# Editing a helical minibinder against a bacterial TPR repeat-containing protein

A tryptophan on a helix of the target, a bacterial TPR repeat-containing protein, lay against two phenylalanines of the 68-residue starting minibinder. All structures and binding effects described here were computed rather than measured, and are best read as plausible estimates.

Target sequence: MAISYQFLGNTHSNLGNLQQALAFFEQFNELEKELYADFPQNVVFKNGLAVSYERLGQTHRDLGNLPQALTFFEDETKLFEELYADYPQNVSFKNSLALSYQWLGWFHEEKLQNQEKAQECYRASQALLIELVESFPAYVEFKKNLEWVNERLGSGAA

Starting binder: PSRKERKIEKLVKYYGKKLEKILEKFAKKFEKAAGDSEKFIEVAENFTLALDALERQFNFDLFKIKIS

Backbone model:
């Protein structure tokens, strides 16, 4: 059920049907909330809930609902902070947290014109990505994520 | 095709290959878990986490192209 709502939301979003995508992502979010509430020790449901908040944040951002988008990006980041704190050896959760900081930072920078908050988010992401690149130099994705955040932090294009 | 279109095509090809590797890895893990319901559920959970992680990274990479 949750995967079906996620898929339909993604499909409508890719087709530009933002209101329909929002409806499916709301159903995705409600189901993940129920699953996580019923099984608070299950990392799959906690991860799924964070993903649903990311989709809601992105969709509300694209619809122009900036206060809602901010709340959802903050909710996403909080969940990945908890997942990383509980599972600090999990490379995927560490990268997920770094990405959530990049979504939130970009939102502050480009939609809210809050450079101070954007820089805080980008620096938090950068710190995680430096460790990921050092530990896993073969993972090209980590290097690309680090390059992107370095560009946002201010100075050289790469 | 435009420069952005070519970047997106390359991205889709790259993540298509990453998906193939995940599917191949987990096909072997599901085979090993055959007949063990606890192990099978554990493999399914890890498969879901791996797919979500790949999709999130793809979505972010696509976004970077669209805003460039």
């Amino acid at each position: 059920m949750a995967i079906s709502y996620q898929f339909l939301g993604n499909t409508h979003s890719n087709l530009g049907n933002l209101q329909q995508a929002l409806a499916f992502f709301e159903q995705f979010n409600e189901l993940e909330k129920e699953l996580y509430a019923d099984f608070p020790q299950n990392v799959v449901f906690k991860n799924g809930l964070a993903v649903s908040y990311e989709r809601l944040g992105q969709t509300h951002r694209d619809l122009g609902n900036l206060p809602q988008a901010l709340t959802f990006f903050e909710d996403e980041t909080k969940l990945f902070e908890e997942l990383y704190a509980d599972y600090p050896q999990n490379v995927s959760f560490k990268n997920s947290l770094a990405l959530s900081y990049q979504w939130l930072g970009w939102f502050h920078e480009e939609k809210l014109q809050n450079q101070e908050k954007a820089q805080e988010c980008y620096r938090a992401s950068q710190a995680l990505l430096i460790e990921l690149v050092e530990s896993f130099p073969a993972y090209v994705e980590f290097k690309k994520n680090l390059e992107w955040v370095n560009e946002r932090l201010g100075s050289g294009a790469a | 095709p435009s420069r952005k279109e070519r970047k997106i095509e390359k991205l889709v090809k790259y993540y298509g290959k990453k998906l193939e590797k995940i599917l191949e890895k987990f096909a072997k893990k599901f085979e090993k878990a055959a007949g063990d319901s606890e192990k099978f559920i554990e493999v399914a959970e890890n498969f879901t986490l791996a797919l979500d992680a790949l999709e999130r990274q793809f979505n972010f990479d696509l976004f970077k192209i669209k805003i460039s």

That tryptophan, W103, formed a hydrophobic patch with target L99, W106 and W148. The site continued through the charged E54 and R55 to V44, N47 and V51. The binder's second helix ran along this surface, while its first helix reached target E141. Each candidate was made by editing the current lead, initially the starting binder, and was compared with it.

## 1. E55D

E55D was predicted to boost binding. In the binder's second helix, E55 had formed a salt bridge with target R55 and hydrogen bonds to target Q6 and N10. The shorter aspartate kept the R55 and N10 contacts but lost Q6. The contacts alone did not explain the gain, although a less flexible side chain may cost less to hold in place. This candidate became the current lead.

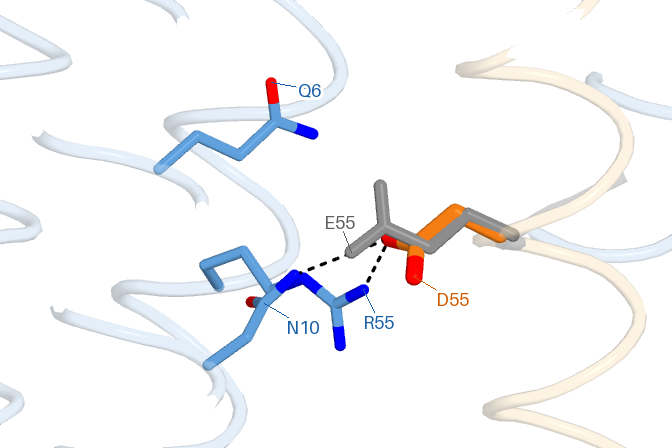
E55D with target Q6, N10 and R55, showing the old side chain in gray, the new one in orange and target residues in blue. Dashes in these pictures mark polar contacts in a single prediction; a bond that most other predictions lack is treated as absent in the text.

## 2. D52Y/N59P

With D52Y/N59P, predicted affinity decreased sharply, and neither edit was kept. Binder D52 had hydrogen-bonded to target Q6 and N47, whereas the tyrosine bonded to target E32 and lay against G48 and V51. Binder N59 had hydrogen-bonded to target R55 and Q58, but the proline only grazed the target. Proline also lacks the backbone NH that a helix relies on, so it may have distorted the second helix, though the edits were not tested separately.

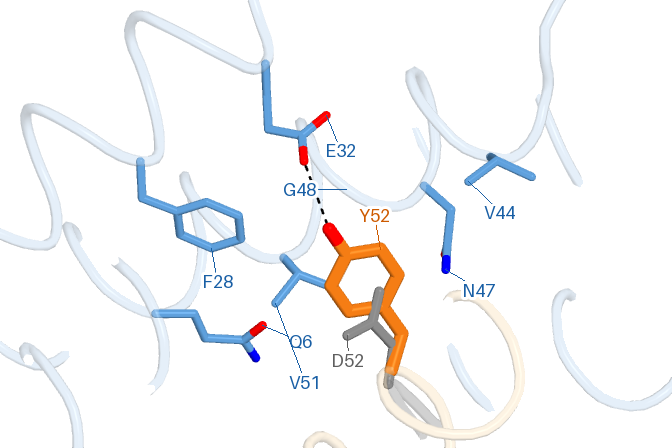
D52Y among target Q6, E32, N47, G48 and V51.

## 3. Y15R/K64Q

Y15R/K64Q was predicted to be harmless but no improvement, so the current lead stood. Binder Y15, in the first helix, had only brushed target E141, and the arginine found no lasting partner. Binder Q64 preserved the lysine's packing against target W148 and added a hydrogen bond to it. Elsewhere, binder D61 gained a salt bridge with target K144, while binder Q57 lost its hydrogen bond to target N95. These gains and losses may have offset each other.

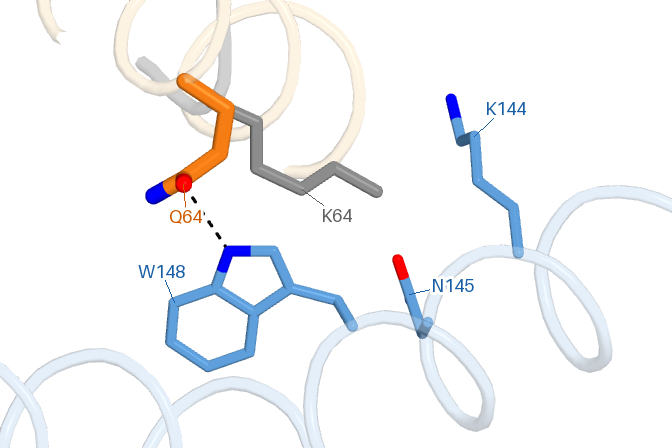
K64Q beside target K144, N145 and W148.

## 4. N59Y/F63I

N59Y/F63I was predicted to diminish binding greatly and was dropped. The candidate could not be placed reliably on the target, leaving its new contacts unknown. The edits replaced both the asparagine bonded to target R55 and Q58 and the aromatic ring resting on target W103 and W106. Either loss could have contributed.

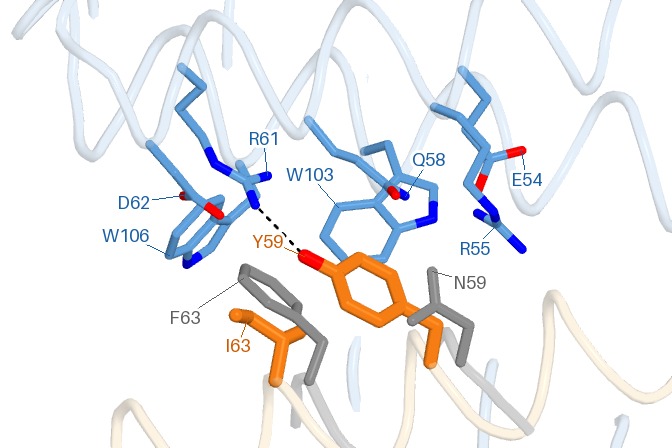
N59Y/F63I with target R55, Q58, W103 and W106.

## 5. E45Q/F63L

The pair E45Q/F63L was predicted to be very harmful, and the current lead was retained. Binder E45 had hydrogen-bonded to target N42 and touched V44, far along the helix from binder F63. No dependable bound structure emerged. Leucine is hydrophobic but lacks a flat ring, which may have suited the target's tryptophans poorly. The loss of charge at binder position 45 could also have mattered.

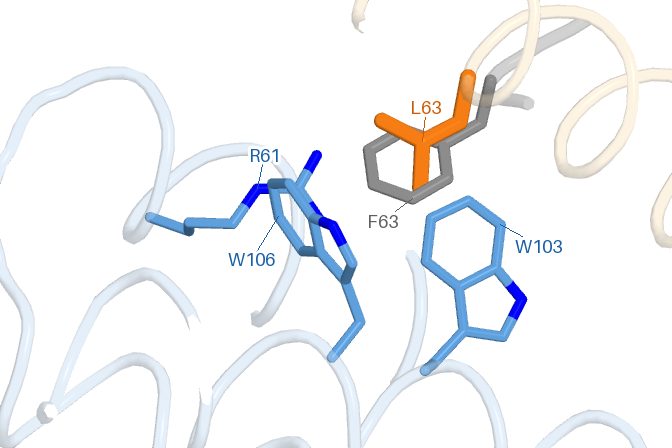
F63L beside target R61, W103 and W106.

## 6. Q57R/I67T

Predicted affinity decreased steeply with Q57R/I67T, which was discarded. Binder Q57 had hydrogen-bonded to target N95 and N145, and binder I67 had rested on target W106. The new binding arrangement was uncertain. An amide can both donate and accept hydrogen bonds, whereas the longer arginine side chain only donates, and threonine offers a tryptophan less nonpolar surface than isoleucine does. Both were possible causes.

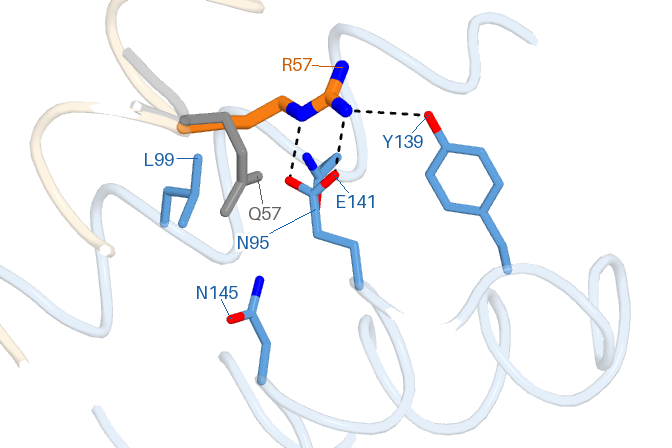
Q57R among target N95, L99, E141 and N145.

## 7. T48K/R56A

Predicted affinity increased with T48K/R56A, and both edits were carried forward. Binder K48 kept the threonine's contact with target V44, reached target I3 and hydrogen-bonded to Q6. Binder R56 had made salt bridges with target E54 and E76, hydrogen bonds to S96 and contacts with V51 and F80, while the alanine hardly met the target.

Burying a charged arginine means stripping away its water, so that network may have been worth less than it appeared. Alternatively, the lysine's gains may have outweighed its loss.

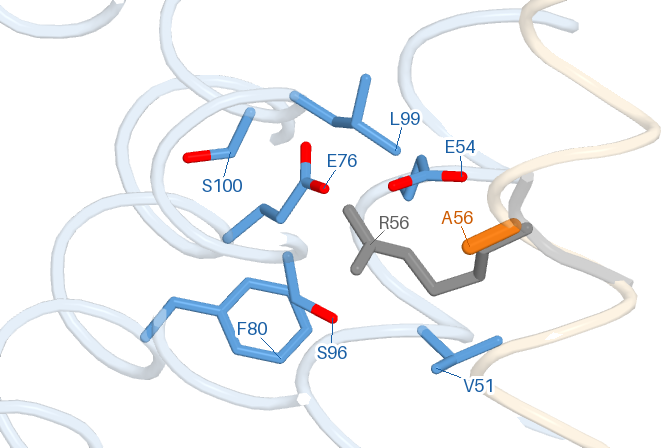
R56A with target V51, E54, E76, F80 and S96.

## 8. K48E/Q57K

K48E/Q57K was predicted to diminish binding severely and was not kept. The first edit reversed the charge of the side chain that had met target I3, Q6 and V44. The second put a positive charge in place of the amide bonded to target N95 and N145. The complex was too uncertain to interpret, but the result echoed candidate 6, suggesting that binder position 57 might not suit long basic residues despite the nearby target E141.

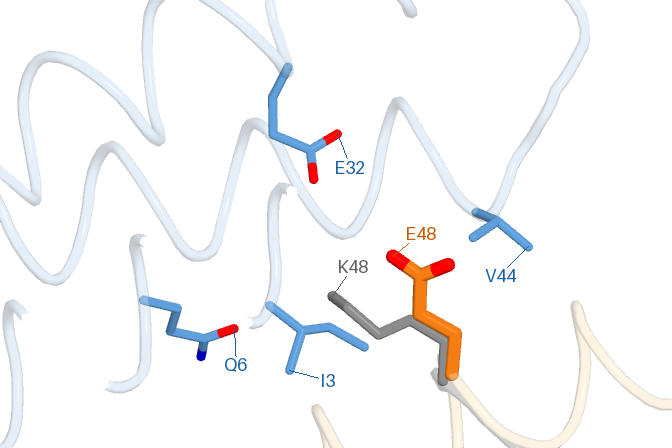
K48E near target I3, Q6, E32 and V44.

## 9. L62F/F63A

L62F/F63A was predicted to be highly harmful, leaving the current lead in place. Binder L62 had made only glancing contact with target N14, whereas binder F63 had packed against target R61, W103 and W106. No reliable placement was found. Alanine presumably left that surface uncovered, and a ring one position earlier, pointing about 100 degrees away around the helix, apparently could not substitute.

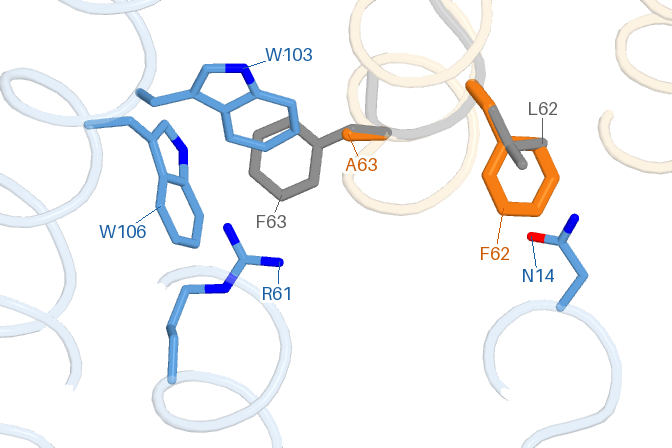
L62F/F63A, laid onto the earlier design's pose, with target N14, R61, W103 and W106.

## 10. L49M/D52H

With L49M/D52H, predicted affinity decreased, and the edits were set aside. Binder M49 kept the leucine's contacts with target V44 and N47 and added F93. Binder H52 still bonded to target N47 and touched V51, but lacked the aspartate's hydrogen bond to Q6. Target Q6 also lost its bond to binder K48 and gained one to binder D55. The extra packing may not have repaid this polar rearrangement.

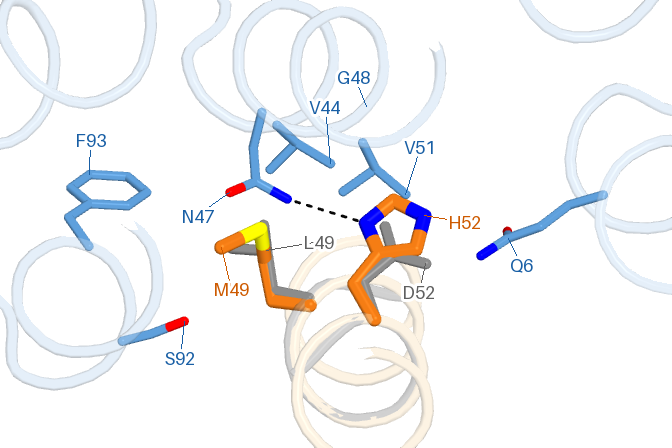
L49M/D52H among target Q6, V44, N47, V51 and F93.

## 11. K18E/K48L

K18E/K48L was predicted to diminish binding strongly and was rejected. Binder K18, in the first helix, had formed a salt bridge with target E141, but the glutamate made no stable contact. Binder L48 still packed against target I3 and V44 but could not hydrogen-bond to Q6. Together the edits made the binder more negative opposite a site with several glutamates, a plausible penalty in addition to the lost bonds.

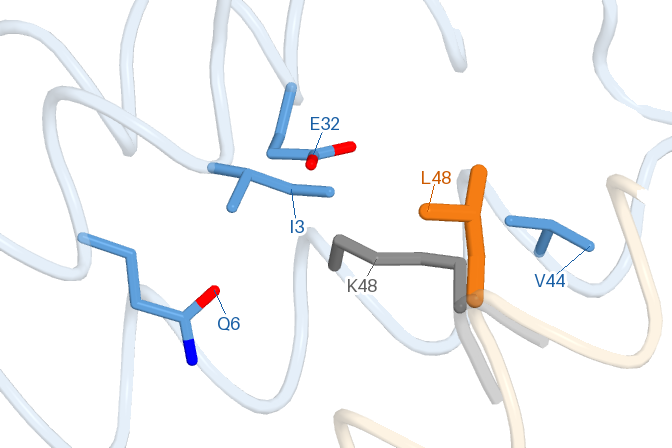
K48L near target I3, Q6, E32 and V44.

## 12. D55E

The reversion D55E was predicted to be harmful, so the aspartate stayed. The glutamate regained a hydrogen bond to target Q6 and kept the links to N10 and R55. However, binder N59, one helical turn away, lost its hydrogen bond and packing with target R55. The longer acid may have drawn that arginine away from it. As in candidate 1, the shorter side chain was favored despite making fewer contacts itself.

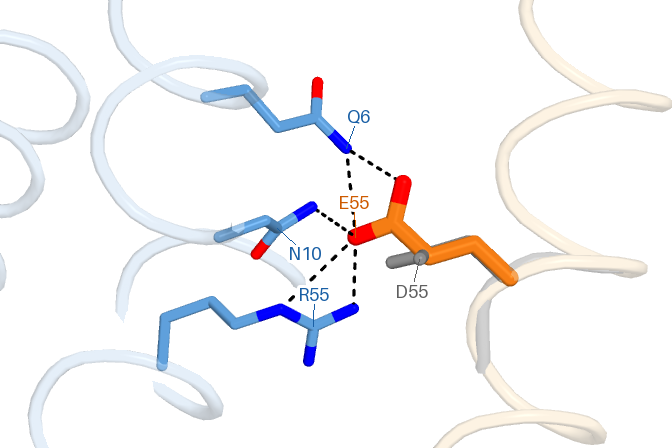
D55E with target Q6, N10 and R55.

## 13. Y14H/E45D

Predicted affinity decreased with Y14H/E45D, and neither edit was adopted. Binder Y14 had packed against target E141 and hydrogen-bonded to it, while the histidine scarcely reached it. Binder D45 still touched target V44 but lost the bond to N42. Both replacements were shorter, so reach probably mattered at one or both positions.

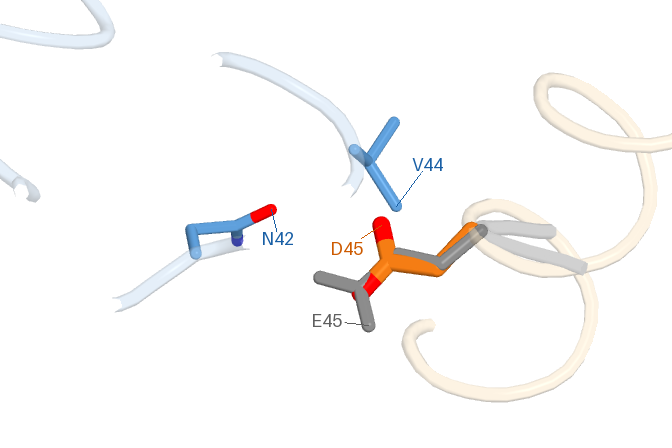
E45D beside target N42 and V44.

## 14. D52Y/F63Q

D52Y/F63Q was predicted to diminish binding and was not carried forward. Binder Y52 bonded to target E32 and covered N47, G48 and V51. Binder Q63 hydrogen-bonded to target R61 and touched Q58 and W103, but gave up W106. In addition, binder D55 came close to the like-charged target E54, and binder K48 and N59 lost hydrogen bonds. Poorer coverage of the tryptophans was therefore one of several possible causes.

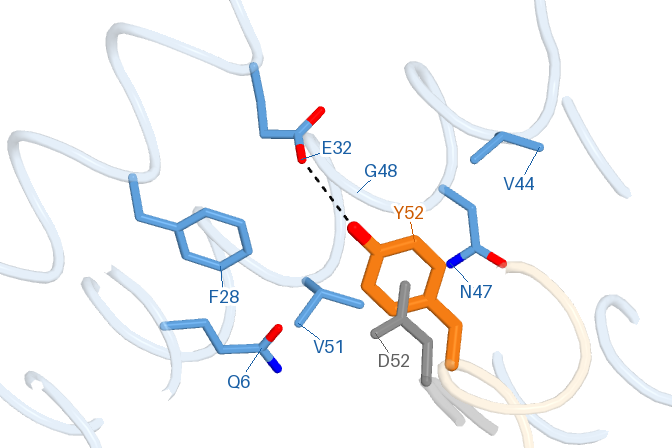
D52Y with target F28, E32, N47, G48 and V51.

## 15. F63I

F63I alone was predicted to be very harmful, and the phenylalanine was retained. Without the ring against target R61, W103 and W106, the binder had no well-defined position on the target. This edit was thus sufficient for a large predicted loss like that of candidate 4. Hydrophobicity was apparently not enough, perhaps because a short, branched side chain could not span the same surface.

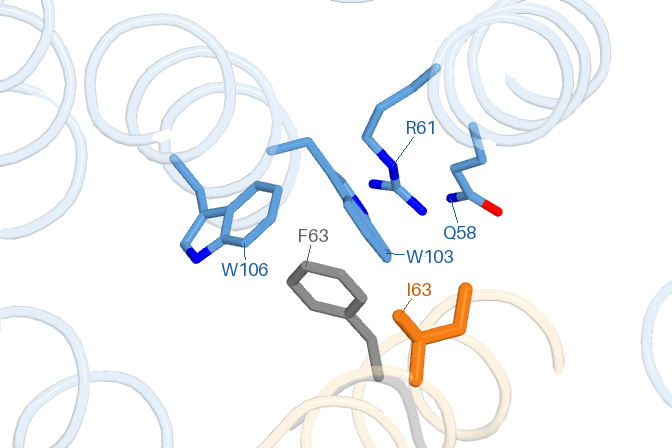
F63I, laid onto the earlier design's pose, with target Q58, R61, W103 and W106.

## 16. D52Y/F60M

D52Y/F60M was predicted to be helpful and became the current lead. Binder Y52 exchanged the aspartate's hydrogen bonds to target Q6 and N47 for one to E32, and packed over N47, G48 and V51. Binder M60 kept the phenylalanine's contacts with target L99, Q102 and W103 but lost W148. Binder L49 gained contacts with target V43 and F93, binder N59 bonded to target E54, and binder K48 released target I3 and Q6.

The tyrosine had sat similarly in candidates 2 and 14, suggesting that N59P and F63Q drove those predicted losses. Neither D52Y nor F60M was tried alone, so the gain belonged to the pair.

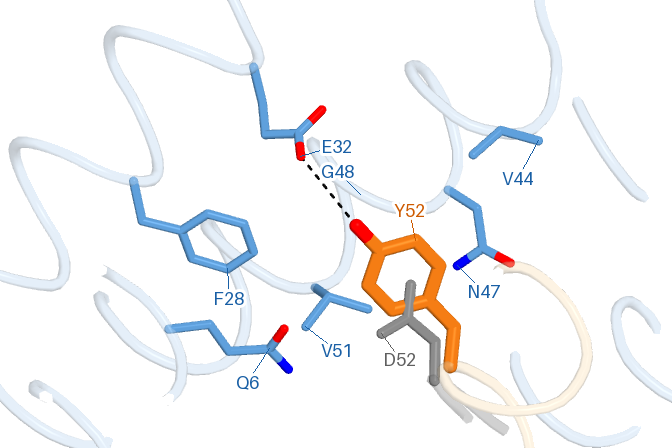
D52Y among target Q6, E32, V44, N47, G48 and V51.

## The final design

Candidate 16 was the best overall. It carried T48K/D52Y/E55D/R56A/F60M and was predicted to bind far better than the starting binder.

Final binder: PSRKERKIEKLVKYYGKKLEKILEKFAKKFEKAAGDSEKFIEVAENFKLALYALDAQFNMDLFKIKIS

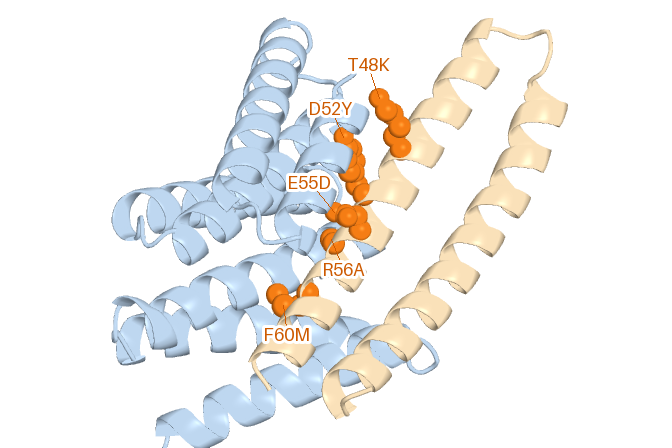
The final complex, with the target in pale blue, the binder in pale orange and side chains that differ from the start as orange spheres.

## What this target wants from a binder

The predictions most clearly favored phenylalanine at binder position 63, against target R61, W103 and W106, since every candidate that replaced it fared worse. Binder M60, K64 and I67 covered the rest of the tryptophan patch. Toward the other end of the helix, binder L49 packed around target V44 and F93, and tyrosine at binder position 52, favored together with M60, reached target E32.

In the polar middle, the predictions preferred aspartate to glutamate at binder position 55, opposite target R55. They also supported keeping the amides of binder Q57 and N59, the reach of binder Y14 and E45, and the lysines at binder positions 18 and 48, although that evidence came from paired edits. Alongside K48, alanine sufficed at binder position 56.

The binder edits to avoid, on these predictions, were non-aromatic residues at 63 and a longer acid at 55. Less certainly, the same applied to proline at 59, basic residues at 57 and acidic residues at 18 or 48.